Interviewer: The target is the endoribonuclease YoeB, with this sequence: MNRTLTFTDTGWTDYLYWRHTDPATLRKVNRLIDEIRRHGNARGLGSPEPLRRNLSGWWSRRIDHEHRIVYRTDNDTVTVIAC

The starting minibinder is: MVSVIRRTEPLADGRALYSVTARYVGDGEEIIINQEFIAKADPRSRRRQRENGEALLDLVADLAALS

Predicted complex (target, then binder):
């Protein structure tokens, strides 16, 4: 796996929230990011699910029962817009 | 090997594009992480960029440990 990881401003703001507030959740987010980086959109942990309508082409994976990471992979990039 | 590159690109309206790239290379693996934002060109934005770089380094280290 060789994809570059990029955060949008909103995705990064969410990431920093977990880093400051809840290290256990941050570890789960990091594990999901690693899964996405290695396996792409549809394979791996977190019950990956394609999104629809205005977010068509984007995917989500479950962080816990209340939170999801929203991402997309293309040729050489993983982009995270929310977590 | 871990490196961090910080870049600031001025925009036409007194704002700038602030970016940080952290890169890890080791044991046949390469991890590259980018973060960028647009904000007014001022000291608060530069501080935000520096803090983003610190957090990116932590993330790179965590991903490298999962490898």
């Amino acid at each position: 796996m060789n994809r570059t990881l990029t955060f949008t401003d909103t995705g990064w703001t969410d990431y920093l929230y977990w880093r400051h507030t809840d290290p256990a959740t941050l570890r789960k987010v990091n594990r999901l990011i690693d899964e996405i980086r290695r396996h792409g959109n549809a394979r791996g942990l977190g019950s990956p699910e394609p999104l629809r309508r205005n977010l068509s082409g984007w995917w989500s994976r479950r962080i816990d029962h209340e939170h999801r990471i929203v991402y997309r992979t293309d040729n050489d990039t993983v982009t995270v817009i929310a977590c | 090997m871990v490196s961090v590159i910080r870049r600031t690109e001025p925009l036409a309206d007194g704002r700038a594009l602030y970016s940080v790239t952290a890169r890890y290379v080791g044991d046949g693996e390469e991890i590259i992480i980018n973060q960028e934002f647009i904000a007014k060109a001022d000291p608060r934005s530069r501080r935000r960029q520096r803090e983003n770089g610190e957090a990116l380094l932590d993330l790179v280290a965590d991903l490298a440990a999962l490898s």

Every structure and outcome here is computed, and none has experimental confirmation.

What happens when the binder takes glutamate 29 to aspartate and aspartate 58 to threonine?

Designer: Predicted affinity is essentially unchanged, so the starting design remains the running best. On the binder's third strand, Asp29 keeps the salt bridges to the target's Arg37 and Arg38 and adds a hydrogen bond to its Asn2. On the binder's helix, Thr58 gives up a salt bridge to the target's Arg19. The changes may offset each other, or both may matter little.

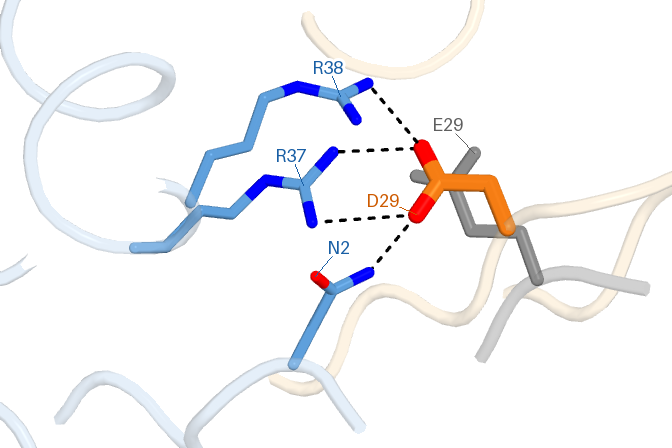
Glutamate 29 to aspartate, with the old side chain gray, the new one orange and the target's Asn2, Arg37 and Arg38 blue. Only one of the repeated predictions is pictured each time, with dashes for its possible hydrogen bonds; the text follows the consensus of the predictions, so the two can differ.

Interviewer: What about glutamate 54 to glutamine, in the helix?

Designer: Binding is predicted to stay about the same, and the change is dropped. Either side chain only grazes the target's Arg19, so the charge seems to contribute little.

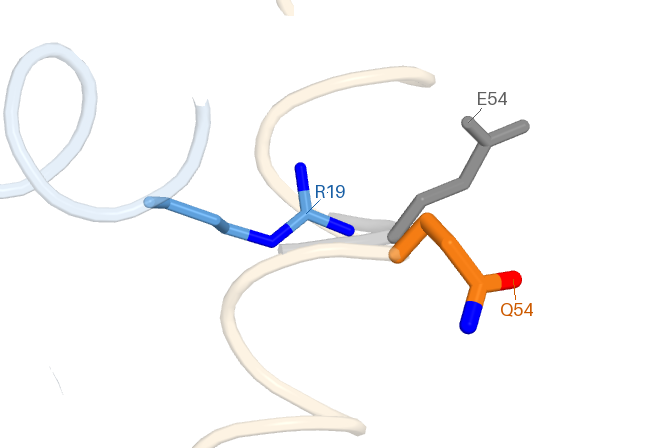
Glutamate 54 to glutamine, near the target's Arg19.

Interviewer: And glutamate 36 to arginine with leucine 66 to methionine?

Designer: This mutant is predicted to strengthen binding and becomes the running best. Near the end of the binder's helix, Leu66 rested on the target's Asp34, while the longer, flexible methionine also reaches its Asn30 and Arg31. Strand position 36 has no consistent target contact before or after. The wider packing may help, but the credit belongs to the pair.

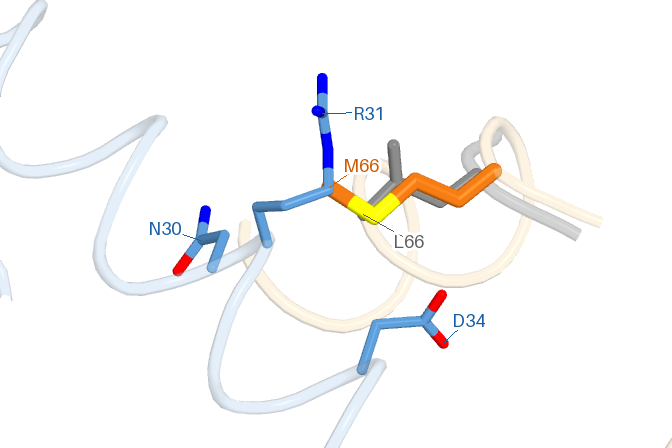
Leucine 66 to methionine, with the target's Asn30, Arg31 and Asp34.

Interviewer: How does isoleucine 31 to glutamine with glutamate 51 to threonine fare?

Designer: Predicted affinity falls sharply, and neither is kept. On the third strand, Gln31 hydrogen-bonds to the target's Arg37, where isoleucine packed against it. Helix position 51 makes no lasting contact either way. The binder's Ile33 also loses the target's Phe7. Removing a branched residue that suits a strand may loosen this region, though the changes can't be separated.

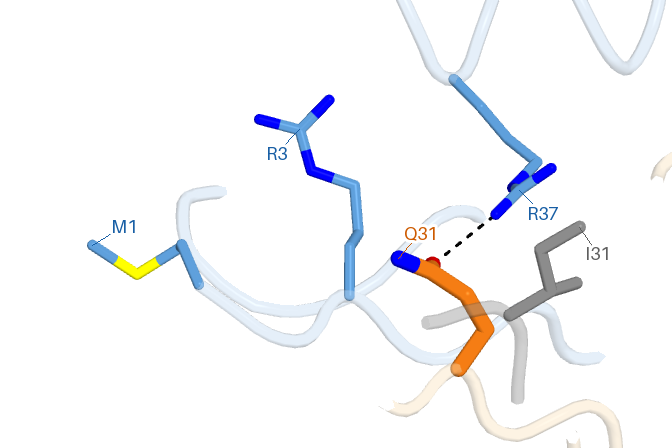
Isoleucine 31 to glutamine, with the target's Met1, Arg3 and Arg37.

Interviewer: What does leucine 63 to arginine do in the helix?

Designer: It is expected to reduce affinity greatly, so leucine stays. Leu63 packed against the target's Ile33 and Asp34. Arginine forms a salt bridge with Asp34 but brings positive charge close to the target's Arg37, and the binder's Glu29 loses its salt bridges. Repulsion and lost packing probably outweigh the new ion pair.

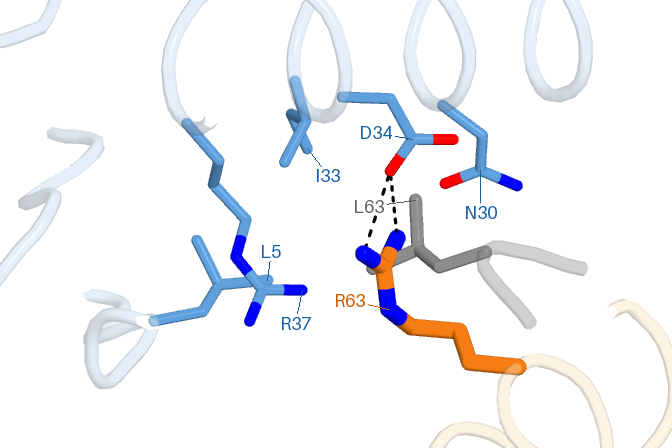
Leucine 63 to arginine, with the target's Ile33, Asp34 and Arg37.

Interviewer: Take glutamine 35 to leucine together with asparagine 52 to aspartate.

Designer: Predicted affinity rises, and both enter the running best. On the third strand, Gln35 lay against the target's Trp12, and leucine touches its Phe7 as well. In the helix, Asp52 retains asparagine's hydrogen bond and packing with Trp12. A nonpolar side chain plausibly suits that aromatic patch, and a carboxylate is a good acceptor for the indole NH, but neither change appears alone.

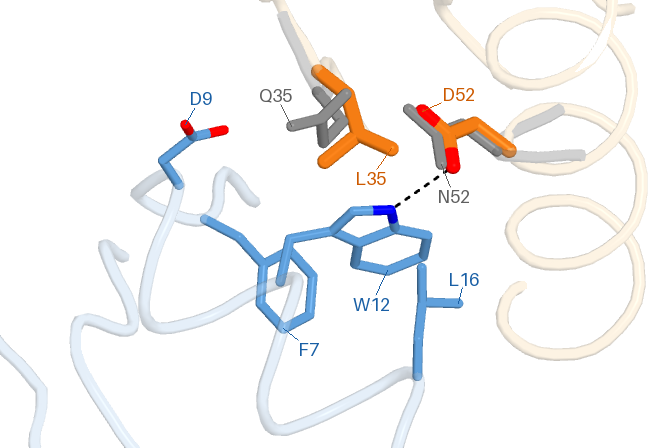
Glutamine 35 to leucine and asparagine 52 to aspartate, with the target's Phe7, Asp9, Trp12 and Leu16.

Interviewer: And leucine 56 to phenylalanine?

Designer: That is predicted to weaken binding severely and is set aside. Both side chains pack from the helix onto the target's Trp12, so the contacts don't explain it. The rigid ring may be too bulky for the space.

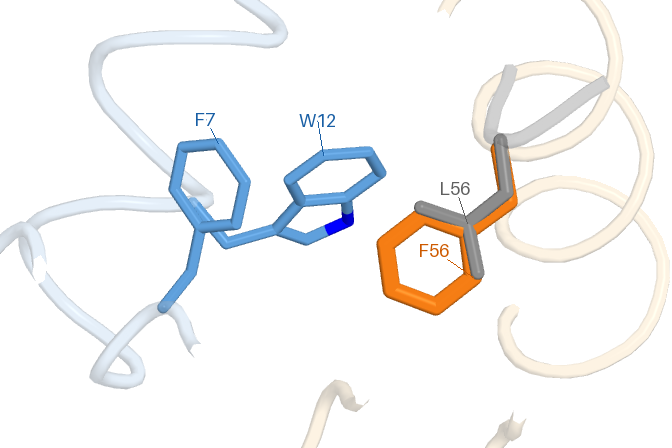
Leucine 56 to phenylalanine, with the target's Phe7 and Trp12.

Interviewer: Further along the helix, what about aspartate 62 to histidine?

Designer: Histidine is expected to enhance affinity and joins the running best. It packs against the target's Asn30, where aspartate made a hydrogen bond. The ring may cover that surface better, or shedding the negative charge may help. The gain comes even though the binder's Met66 lets go of the target's Asn30 and Arg31, and its Asp52 stops packing on the target's Trp12.

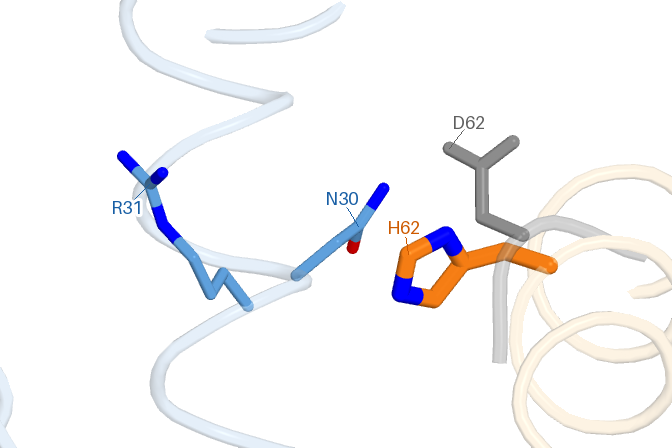
Aspartate 62 to histidine, with the target's Asn30 and Arg31.

Interviewer: What comes of isoleucine 5 to threonine, in the first strand?

Designer: Predicted affinity falls, so isoleucine is retained. Neither residue has a steady contact with the target. Any effect is presumably indirect, perhaps through poorer packing within the binder.

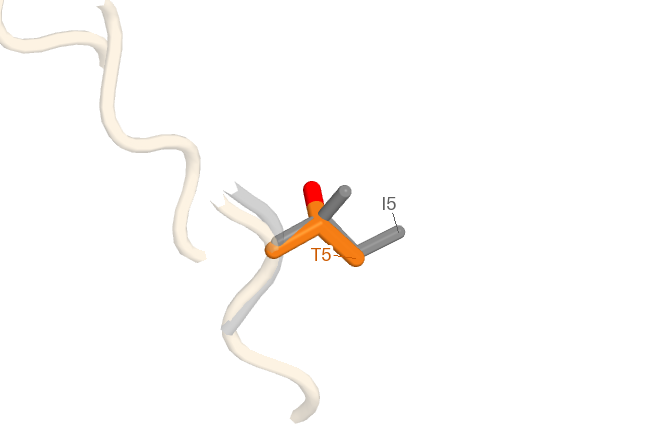
Isoleucine 5 to threonine, with no target residue close enough to draw.

Interviewer: How about glycine 53 to alanine with glutamate 54 to proline?

Designer: The pair is predicted to weaken binding greatly and is discarded. Position 53 stays clear of the target, and position 54 still only brushes its Arg19. Elsewhere, the binder's Arg36, which in the running best makes backbone hydrogen bonds to the target's Phe7 and Asp9, loses them. Proline lacks the amide hydrogen a helix needs, so a distortion may spread to the strand pairing.

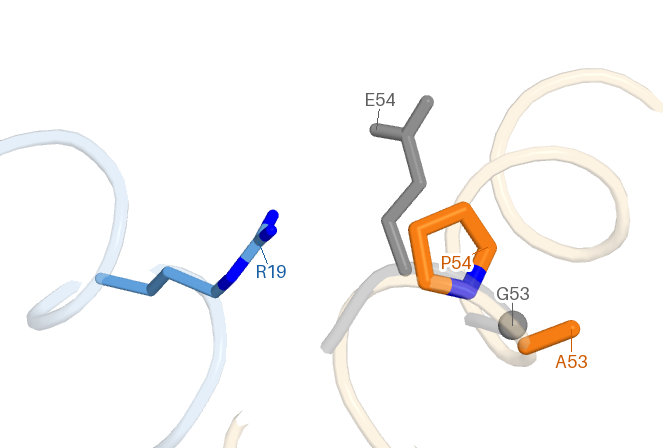
Glycine 53 to alanine and glutamate 54 to proline, near the target's Arg19.

Interviewer: On the third strand, what about asparagine 34 to tryptophan with phenylalanine 37 to tyrosine?

Designer: They are expected to reduce affinity, and neither carries forward. Asn34 made backbone hydrogen bonds to the target's Leu5 and Phe7. Tryptophan keeps the Leu5 link and bonds to the target's Thr4 and Thr6, but loses Phe7. The binder's Phe37 packed against the target's Asp9 and Trp12, whereas tyrosine just skims Asp9. Either larger side chain could be disturbing the fit between the strands.

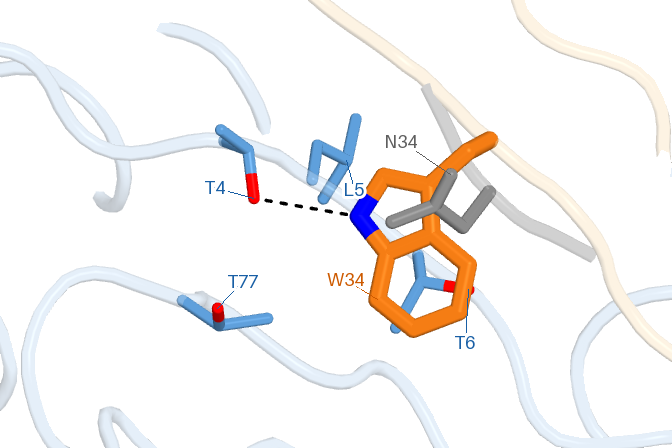
Asparagine 34 to tryptophan, with the target's Thr4, Leu5, Thr6 and Thr77.

Interviewer: And alanine 12 to proline with histidine 62 to aspartate?

Designer: Predicted affinity falls steeply, leaving the running best as it is. Asp62 returns to hydrogen bonding with the target's Asn30 in place of packing, undoing an earlier gain. The binder's position 12 lies in a loop, away from the target. The size of the loss suggests that proline adds a cost, perhaps by straining that loop.

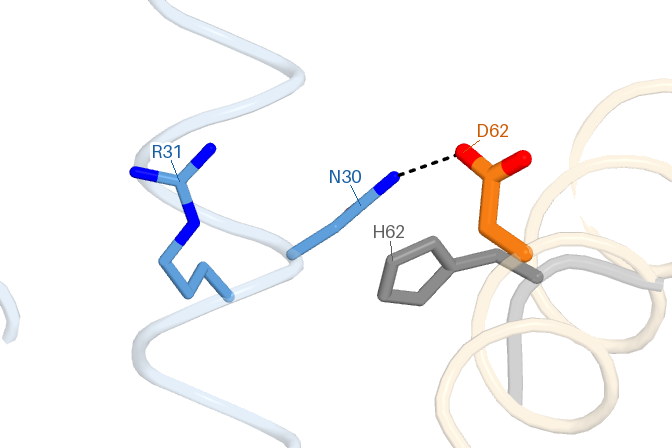
Histidine 62 to aspartate, with the target's Asn30 and Arg31.

Interviewer: What does glutamate 54 to proline do by itself?

Designer: It is predicted to weaken binding drastically, and glutamate stays. Contact with the target's Arg19 remains marginal, and the binder's Arg36 again loses its backbone bonds. Proline is therefore enough for a large loss without the change at 53. Since glutamine was tolerated here, the likely cause is helix geometry rather than charge.

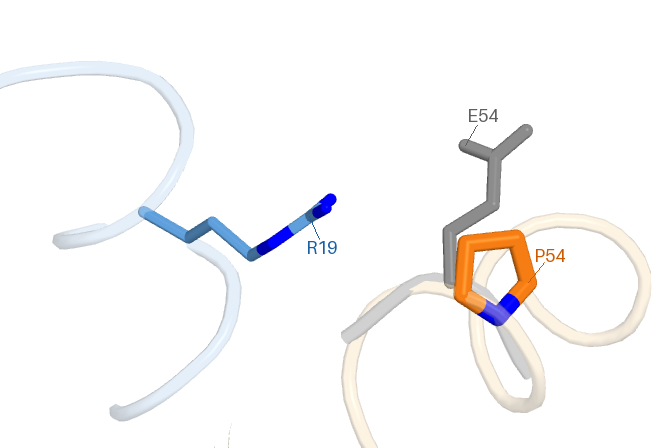
Glutamate 54 to proline, beside the target's Arg19.

Interviewer: What about glutamate 51 to aspartate?

Designer: This is expected to reduce affinity and is not adopted. In the running best, Glu51 packs against the target's Leu16. The shorter aspartate makes only glancing contact with the target's Leu16, Arg19 and His20. The charge is the same, so reach or aspartate's poorer fit in helices probably matters.

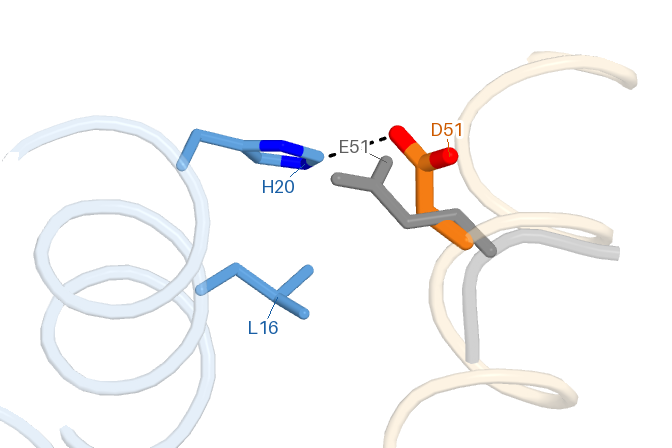
Glutamate 51 to aspartate, with the target's Leu16 and His20.

Interviewer: How does arginine 15 to leucine with leucine 56 to methionine fare?

Designer: Predicted affinity falls a long way, so both are dropped. Position 15, on the binder's second strand, has no regular target contact in either form. Met56 still packs against the target's Trp12, but the binder's Leu35 loses the target's Phe7. As with phenylalanine, leucine's shape may be hard to replace, although the change at 15 could be responsible.

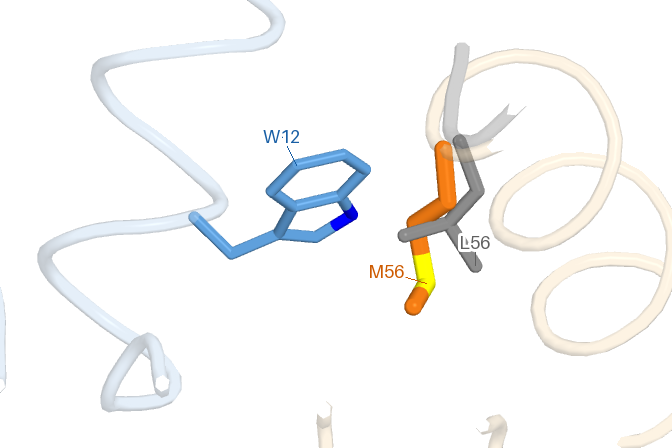
Leucine 56 to methionine, beside the target's Trp12.

Interviewer: And leucine 63 to arginine, on the current running best?

Designer: It is predicted to weaken binding here too, though less severely, and leucine remains. Leu63 now packs against the target's Asp34 and Arg37. Arginine instead touches the target's Leu5, forms no salt bridge and again sits near its Arg37. That repulsion is common to both mutants, making it a likely cause.

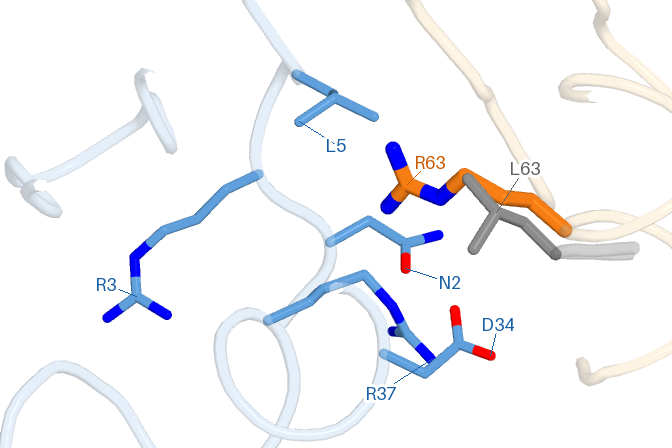
Leucine 63 to arginine, with the target's Leu5, Asp34 and Arg37.

Interviewer: Which design comes out best overall?

Designer: The one carrying glutamine 35 to leucine, glutamate 36 to arginine, asparagine 52 to aspartate, aspartate 62 to histidine and leucine 66 to methionine. Its predicted affinity is far above the starting design's, and the interface is modelled with confidence.

Its sequence is: MVSVIRRTEPLADGRALYSVTARYVGDGEEIIINLRFIAKADPRSRRRQREDGEALLDLVAHLAAMS

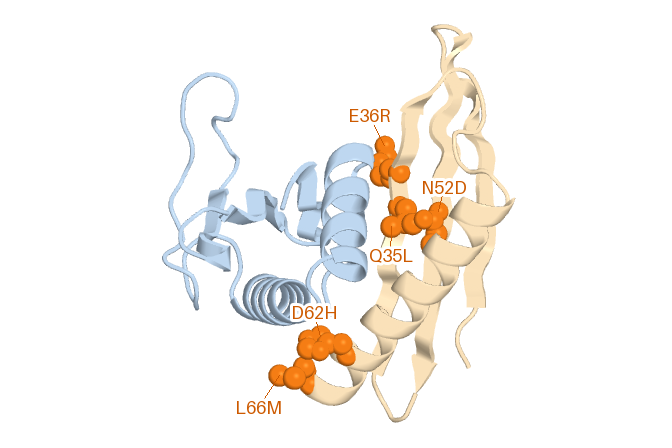
The final complex, with the target pale blue, the binder pale orange and the side chains that differ from the start as orange spheres.

Interviewer: What does this target want from a binder?

Designer: The predictions favor a strand and a helix working together. Binder residues 32, 34 and 36 pair through their backbones with the target's Leu5, Phe7 and Asp9. Nonpolar side chains at binder positions 33, 35, 37, 55, 56 and 59 cover the patch around the target's Phe7 and Trp12, with leucine preferred at 56 and a hydrogen-bond acceptor at 52.

Along the helix, they favor glutamate's reach at 51 toward the target's Leu16, histidine at 62 against its Asn30, and nonpolar residues at 63 and 66 over its Asp34. The binder's salt bridges from positions 29 and 58 seem less important.

They disfavor positive charge near the target's Arg37, proline within the helix and extra bulk at 56, and possibly at 34 or 37. They also favor keeping the binder's Ile5, which appears to matter without touching the target.